Substitutions in a minibinder against MraZ

The target is the transcriptional regulator MraZ from Actinomycetota.

Target sequence: MLFVGAFERQLDDKGRLALPATFRNRLGEHCYLAKGQDKCVTVVPSATFEEEAEVMAARVRLGDVSRNQLRALASSAILVTLDKQGRVNVDEQLRDYAGLQLGEPVTVAGSFDRLELWSPQRFTLVNDDGTGDLAGDDQ

Starting binder sequence: MSDAERRRKTLAAIRRNIRRAKNEQQRELWRRMLAEYEAHPEITTEAGFLDLFYRVFEGTPMTPRNQRVVYAQFNMITYRYWNQ

This is the structural model for those sequences.
């Protein structure tokens, strides 16, 4: 499952965000929302999250990972359902974490196997300061 | 931004990515993007441009590290020029 592209959408006054249609089609009906690195929110397809949990469960059986780590993974994310308009609800805790304001723009960015929700200002800062593998655009 | 201006700026960004590519895998991806985008002047929507990228990306094998670089470059093109 591949997500790429960065697009701006409006967070409504109830904390709902309509995802770009091309991302919706790849994401499916259910997804997990969690706190991401660098103060973003991750949106993880259910199949991707379940695969991660399954890999971790196998590692617990091999003794490489503790059962407590598996429980932490399972409790780290909130299962949500996209509504008929393709909106996801971003609760207050996640909004506070990522600095997302009701009625304000949110950058929806693909990150390979998941989406990330960013304040537009934070997205620009992270991508322009060389913290990732990005090649700079020196316009 | 008009469709014509977006296309001009997008082509310029793709050509810059070709010039600045760190290795042949990255360069080949952006060369293919250039060829396909030039061949399809009808692409004016987010969905169309994303579909083009998916086709080129699926046909261009590369290491995970090069994939991440190309992803970031594509995300910046869409962020700067396709965010309407």
């Amino acid at each position: 499952m591949l997500f790429v592209g960065a697009f701006e959408r409006q967070l409504d006054d109830k904390g709902r965000l309509a995802l770009p249609a091309t991302f919706r089609n790849r994401l499916g009906e259910h997804c997990y929302l969690a706190k991401g690195q660098d103060k973003c929110v991750t949106v993880v397809p259910s199949a991707t999250f379940e695969e991660e949990a399954e890999v971790m469960a196998a590692r617990v059986r091999l003794g490489d990972v503790s059962r407590n780590q598996l429980r932490a993974l399972a409790s780290s994310a909130i299962l949500v359902t996209l509504d008929k308009q393709g909106r996801v609800n971003v609760d207050e805790q996640l909004r506070d974490y990522a600095g997302l304001q009701l009625g304000e723009p949110v950058t929806v960015a693909g990150s390979f196997d998941r989406l990330e929700l960013w304040s537009p200002q934070r997205f620009t800062l992270v991508n322009d300061d060389g913290t990732g593998d990005l090649a700079g655009d020196d316009q | 931004m008009s469709d014509a201006e977006r296309r001009r700026k997008t082509l310029a960004a793709i050509r810059r990515n070709i010039r600045r590519a760190k290795n042949e895998q990255q360069r080949e991806l952006w060369r293919r993007m250039l060829a396909e985008y030039e061949a399809h002047p009808e692409i004016t929507t987010e969905a169309g441009f994303l579909d083009l990228f998916y086709r080129v990306f699926e046909g261009t094998p590369m290491t995970p590290r090069n994939q991440r670089v190309v992803y970031a470059q594509f995300n910046m093109i869409t962020y700067r020029y396709w965010n309407q």

All structures and effects described here are computed predictions, plausible but untested by experiment.

1. Phe74Tyr adds a hydroxyl to a ring on binder helix 4 that rests against target Val4 and Gly5. The substitution is predicted to impair binding, and the starting sequence remains the working design. The mutant cannot be placed reliably on the target, so its contacts are unknown, but burying a hydroxyl without a partner could be the cost.

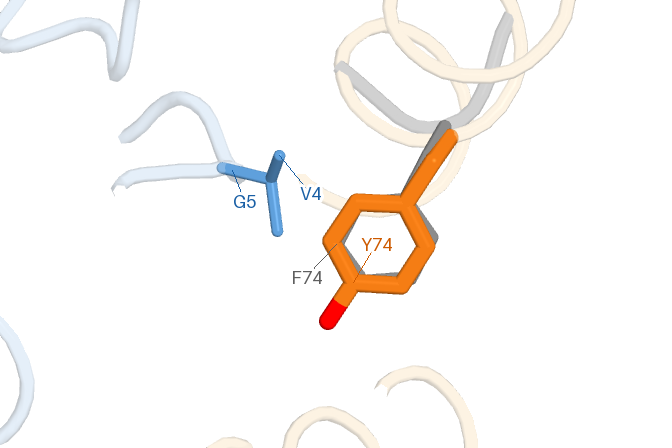
Phe74Tyr beside target Val4 and Gly5, with the old side chain in gray, the new one in orange and target residues in blue. Each close-up shows one of several predicted models, with close polar atoms joined by dashes; the text follows the consensus of the predictions, so the two can differ.

2. Tyr81Gln replaces a helix 4 ring that only grazes target Gln139. Predicted binding is essentially unchanged, and Tyr81 stays. The glutamine finds no lasting partner, and binder Asn75 loses its packing against target Ala6. The ring at 81 probably contributes little.

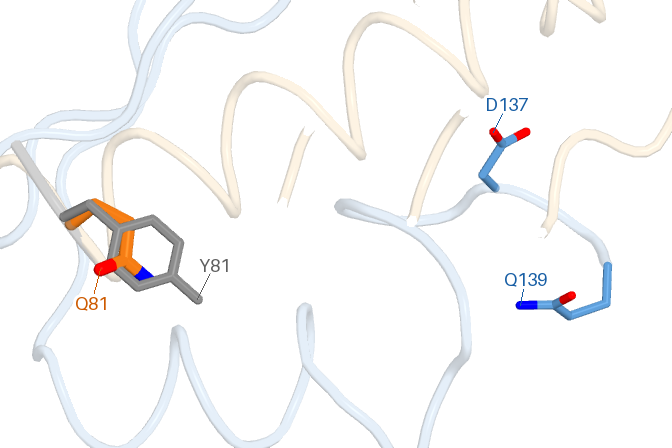
Tyr81Gln with target Asp137 and Gln139.

3. Thr78Ile/Tyr81Leu changes that same peripheral tyrosine along with a helix 4 threonine, which lies against target Gly5 and Phe7 and hydrogen-bonds to the backbone of target Ala6. The pair is predicted to impair binding severely and is dropped. No dependable bound arrangement emerges. I suspect position 78, since isoleucine lacks the hydroxyl and position 81 tolerates glutamine, but this mutant does not separate the two.

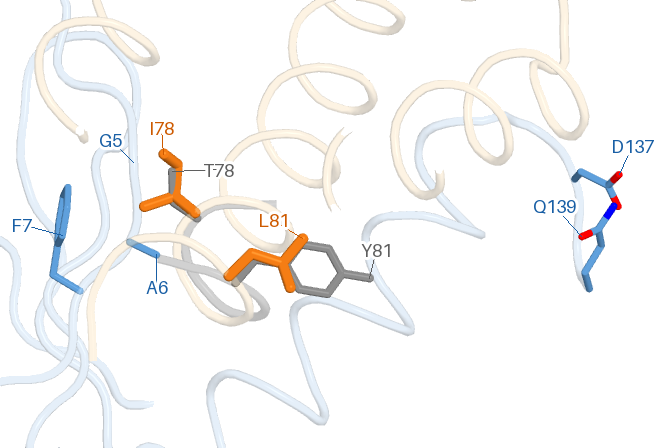
Thr78Ile/Tyr81Leu with target Gly5, Ala6, Phe7, Asp137 and Gln139.

4. Asn75Phe exchanges a helix 4 amide that hydrogen-bonds to the target backbone at Gly5 and Gly110 and touches Gly5 and Ala6. A large loss of binding is predicted, so Asn75 is kept. The geometry of the complex becomes uncertain. Phenylalanine cannot make those hydrogen bonds and is probably too bulky to sit so close to the target's main chain.

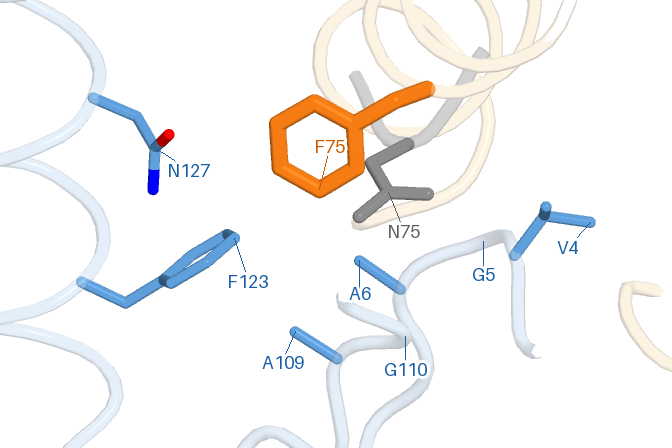
Asn75Phe among target Val4, Gly5, Ala6, Gly110 and Phe123.

5. Thr78Tyr puts a phenol in place of the small side chain that bonds to the backbone of target Ala6. This is predicted to impair binding greatly, and the working design keeps threonine. There is no trustworthy placement to inspect. Tyrosine still has a hydroxyl, but presumably holds it much too far out to make the same bond.

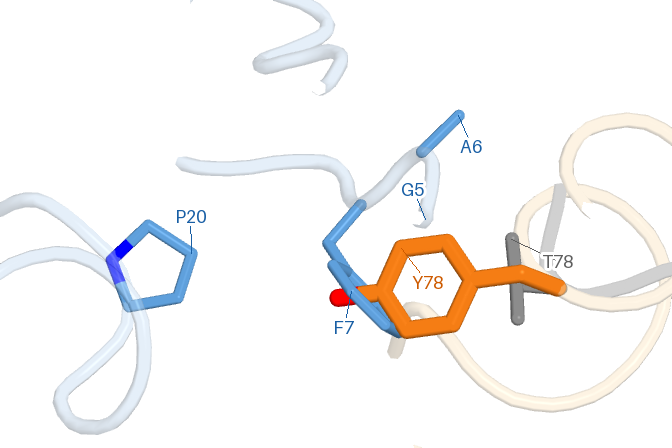
Thr78Tyr, laid onto the earlier design's pose, with target Gly5, Ala6, Phe7 and Pro20.

6. Tyr71Leu alters a helix 4 residue lying against target Leu2, Val4 and Phe112. It is predicted to improve binding, and the mutant becomes the working design. Leucine keeps target Val4 and Phe112, leaves Leu2 and picks up Ser111, while binder Leu50 loses touch with Val4. A compact, nonpolar side chain seems to fit this largely hydrophobic patch better than the long phenol.

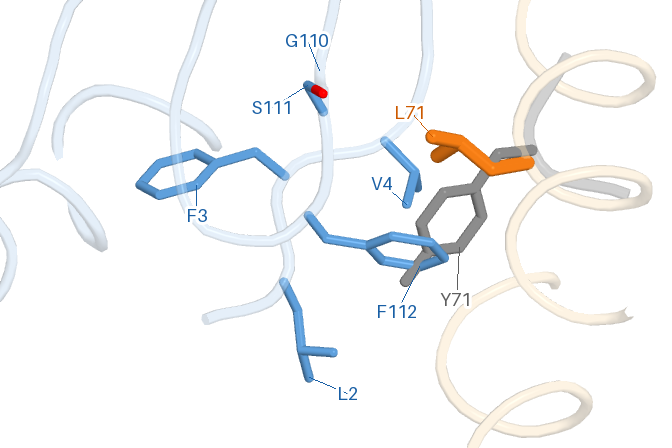
Tyr71Leu with target Leu2, Val4, Ser111 and Phe112.

7. Thr78Trp brings an indole to the spot where threonine meets target Gly5, Ala6 and Phe7. Predicted binding falls sharply, and the substitution is set aside. Again the binder has no well-defined position on the target. The isoleucine, tyrosine and tryptophan mutants together suggest a tight site that needs a small residue with a hydroxyl close to the helix.

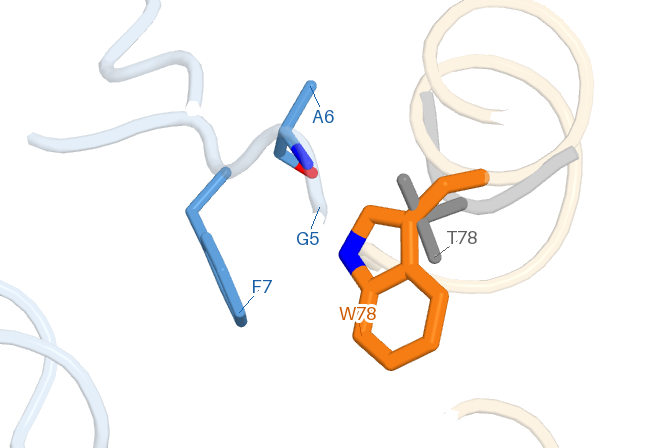
Thr78Trp with target Gly5, Ala6 and Phe7.

8. Tyr54Ile, on helix 3, replaces a ring that contacts target Leu2, Val4 and Arg26 and hydrogen-bonds to the Leu2 backbone. It is predicted to improve binding substantially and joins Leu71 in the working design. Isoleucine retains only the packing with Leu2 and Val4. Nearby, binder Asp51 gains a salt bridge to target Arg26, binder Leu50 regains target Val4, and binder Tyr79 reaches target Phe7. The binder also loses contacts, from Glu46 to target Arg9, Met76 to target Asp128 and Tyr79 to target Thr124. Removing the rigid ring may let helix 3 settle more favorably, outweighing the lost polar interactions.

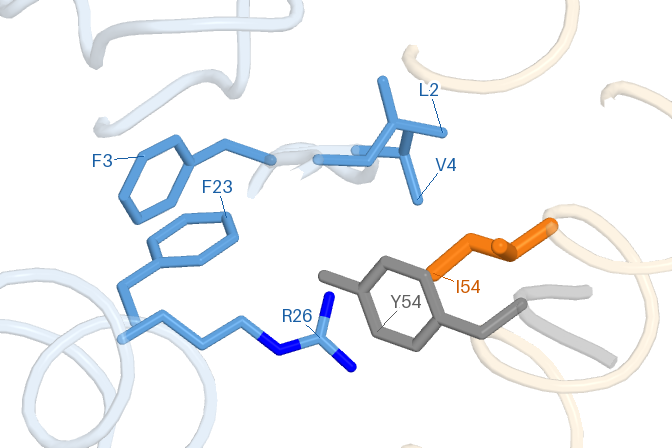
Tyr54Ile with target Leu2, Phe3, Val4, Phe23 and Arg26.

9. Leu71Ser places a small polar residue where leucine meets target Val4, Ser111 and Phe112. The mutant is predicted to bind far more weakly, so Leu71 stays. Serine only brushes Val4. Among other shifts, binder Ile54 loses target Val4 and binder Asp51 loses target Arg26, although binder Glu46 recovers its bridge to target Arg9. Serine probably leaves the hydrophobic patch underfilled, so the benefit of shrinking this residue has a limit.

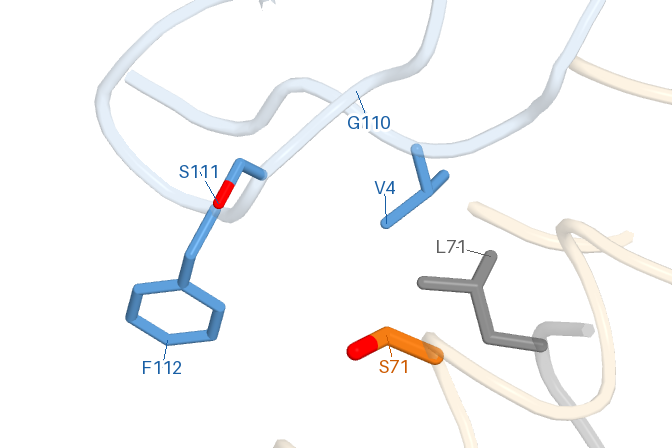
Leu71Ser with target Val4, Gly110, Ser111 and Phe112.

10. Met76Asn shortens a helix 4 side chain that leans on target Phe123 and Asn127. Predicted binding holds about level, and methionine is retained. Asparagine makes only glancing contact with target Asn127 and Asp128, while binder Ala72 gains a backbone hydrogen bond to Asn127 and touches target Gly130. Either these compensate or the methionine's packing is worth little.

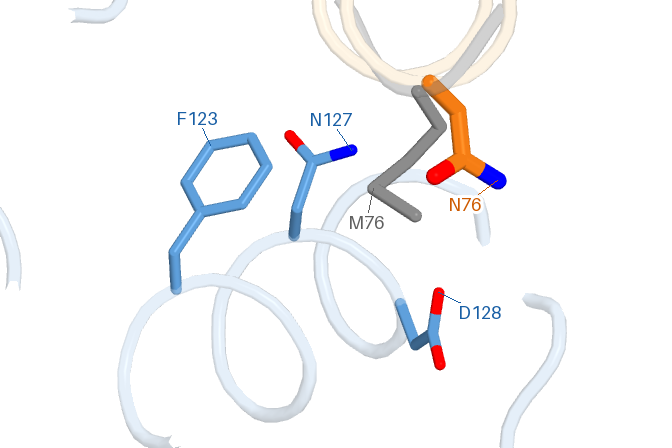
Met76Asn with target Phe123, Asn127 and Asp128.

11. Glu46Ala/Leu50Gln changes two helix 3 residues: the glutamate touches target Phe7, and the leucine touches target Val4, Phe7 and Thr22. Together they are predicted to improve binding, and both enter the working design. Ala46 still meets Phe7, while Gln50 preserves the leucine's packing and adds hydrogen bonds to Thr22 and the Val4 backbone. Binder Asn83 trades contact with target Phe7 for a hydrogen bond to target Arg9. The glutamine's new bonds are an attractive explanation, but neither substitution is tested alone.

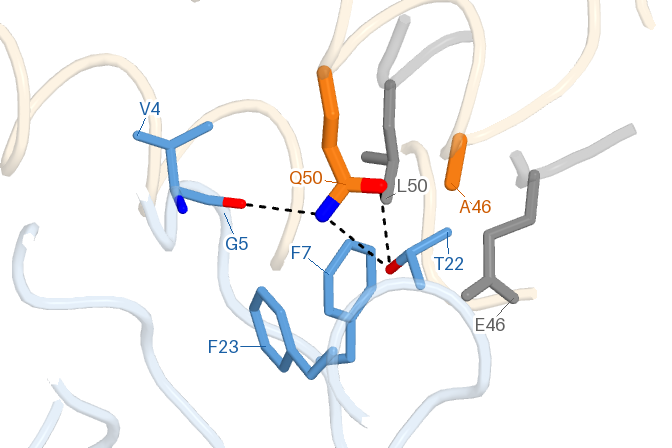
Glu46Ala/Leu50Gln with target Val4, Gly5, Phe7, Thr22 and Phe23.

12. Ile54Met/Phe57Val acts farther along helix 3, where the isoleucine covers target Leu2 and Val4 and the phenylalanine covers target Leu2 and Phe112. Little change in binding is predicted, and neither is adopted. Met54 lies against target Val4 and Arg26, Val57 meets target Met1, and binder Glu58 loses target Leu2. One set of mostly nonpolar contacts appears to stand in for another.

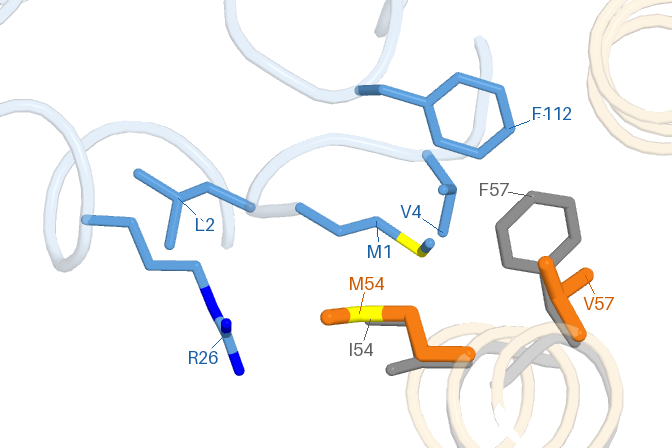
Ile54Met/Phe57Val with target Met1, Leu2, Val4, Arg26 and Phe112.

13. Arg19Asn/Arg20Leu removes two charges from helix 1, where Arg19 has no persistent target partner and Arg20 hydrogen-bonds to the backbone of target Asp129. The predicted effect is neutral, and both arginines remain. Neither new residue engages the target consistently, which suggests that this hydrogen bond is dispensable.

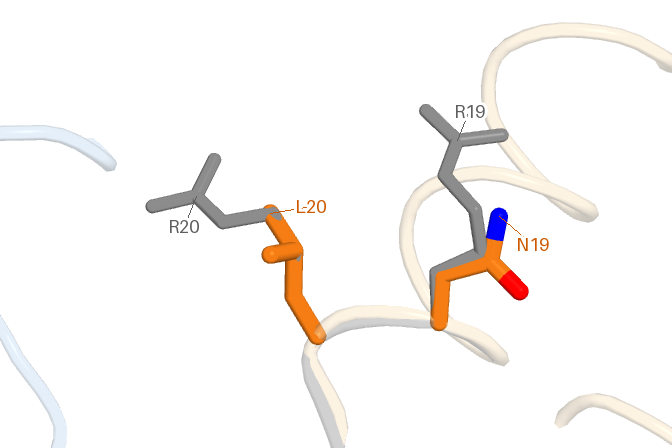
Arg19Asn/Arg20Leu, with the old binder laid onto the new pose and no target residue near enough to draw.

14. Lys9Glu reverses the charge of a helix 1 residue with no stable target contact. Binding is expected to stay much the same, so the working design keeps lysine. Glutamate is equally unengaged, probably because the position lies outside the interface.

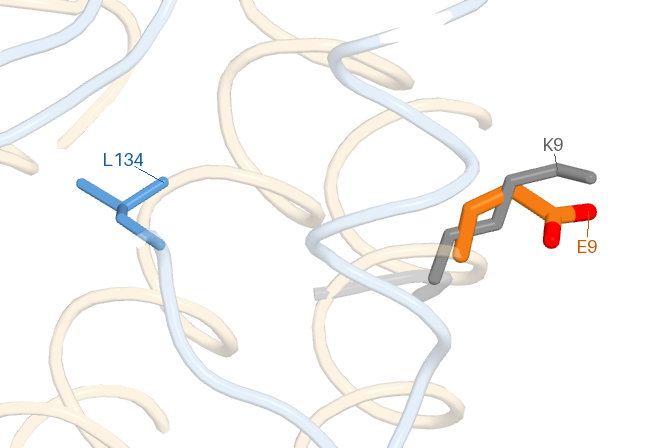
Lys9Glu with target Leu134.

15. Arg16Thr trims a helix 1 side chain that just skims target Asp133. It makes no appreciable difference to predicted binding and is not carried forward. Threonine has no regular target contact, and so light a touch was presumably worth little.

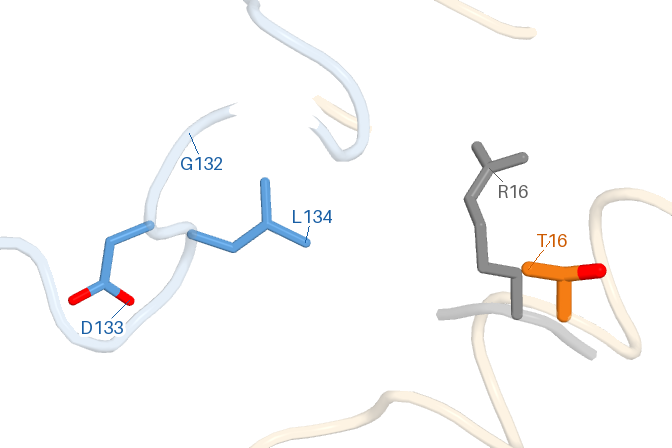
Arg16Thr with target Gly132, Asp133 and Leu134.

16. Glu58Arg reverses a charge on helix 3, at a residue resting against target Leu2. Predicted binding is about the same, and Glu58 stays. Arginine also rests on Leu2, so the contact likely depends on the aliphatic stem both residues share.

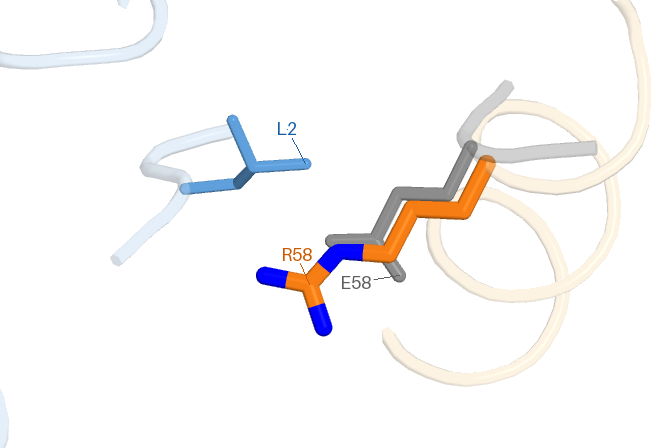
Glu58Arg with target Leu2.

The best design overall is mutant 11, which carries Glu46Ala/Leu50Gln/Tyr54Ile/Tyr71Leu and is predicted to bind far better than the starting sequence.

Final binder sequence: MSDAERRRKTLAAIRRNIRRAKNEQQRELWRRMLAEYEAHPEITTAAGFQDLFIRVFEGTPMTPRNQRVVLAQFNMITYRYWNQ

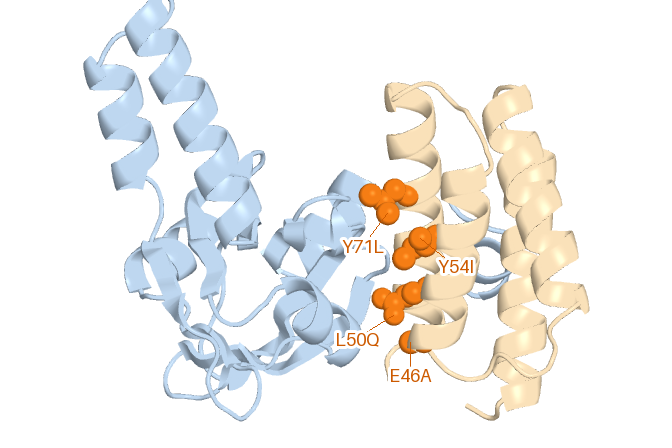
The final complex, with the target in pale blue, the binder in pale orange and side chains that differ from the start as orange spheres.

The predictions favor a binder whose helices 3 and 4 cover the target's N-terminal segment, pairing with its backbone while burying its hydrophobic side chains. On helix 4, they favor small polar residues, Asn75 and Thr78, bonded to the target backbone at Gly5, Ala6 and Gly110. Beside these, binder Phe74 lies over target Val4 and Gly5, and a medium-sized hydrophobe, leucine at 71, fits against target Val4 and Phe112. Binder Tyr79 and Asn83 extend the backbone contacts, though neither is varied here.

On helix 3, the predictions favor isoleucine over tyrosine at 54, against target Leu2 and Val4, with binder Asp51 pairing with target Arg26. They also favor Ala46 together with Gln50, whose side chain both packs and hydrogen-bonds. Binder positions 58, 76 and 81 and the tested sites on helix 1 look more permissive. The changes to avoid are bulky residues at 75 or 78, an added hydroxyl at 74, and a small polar residue at 71.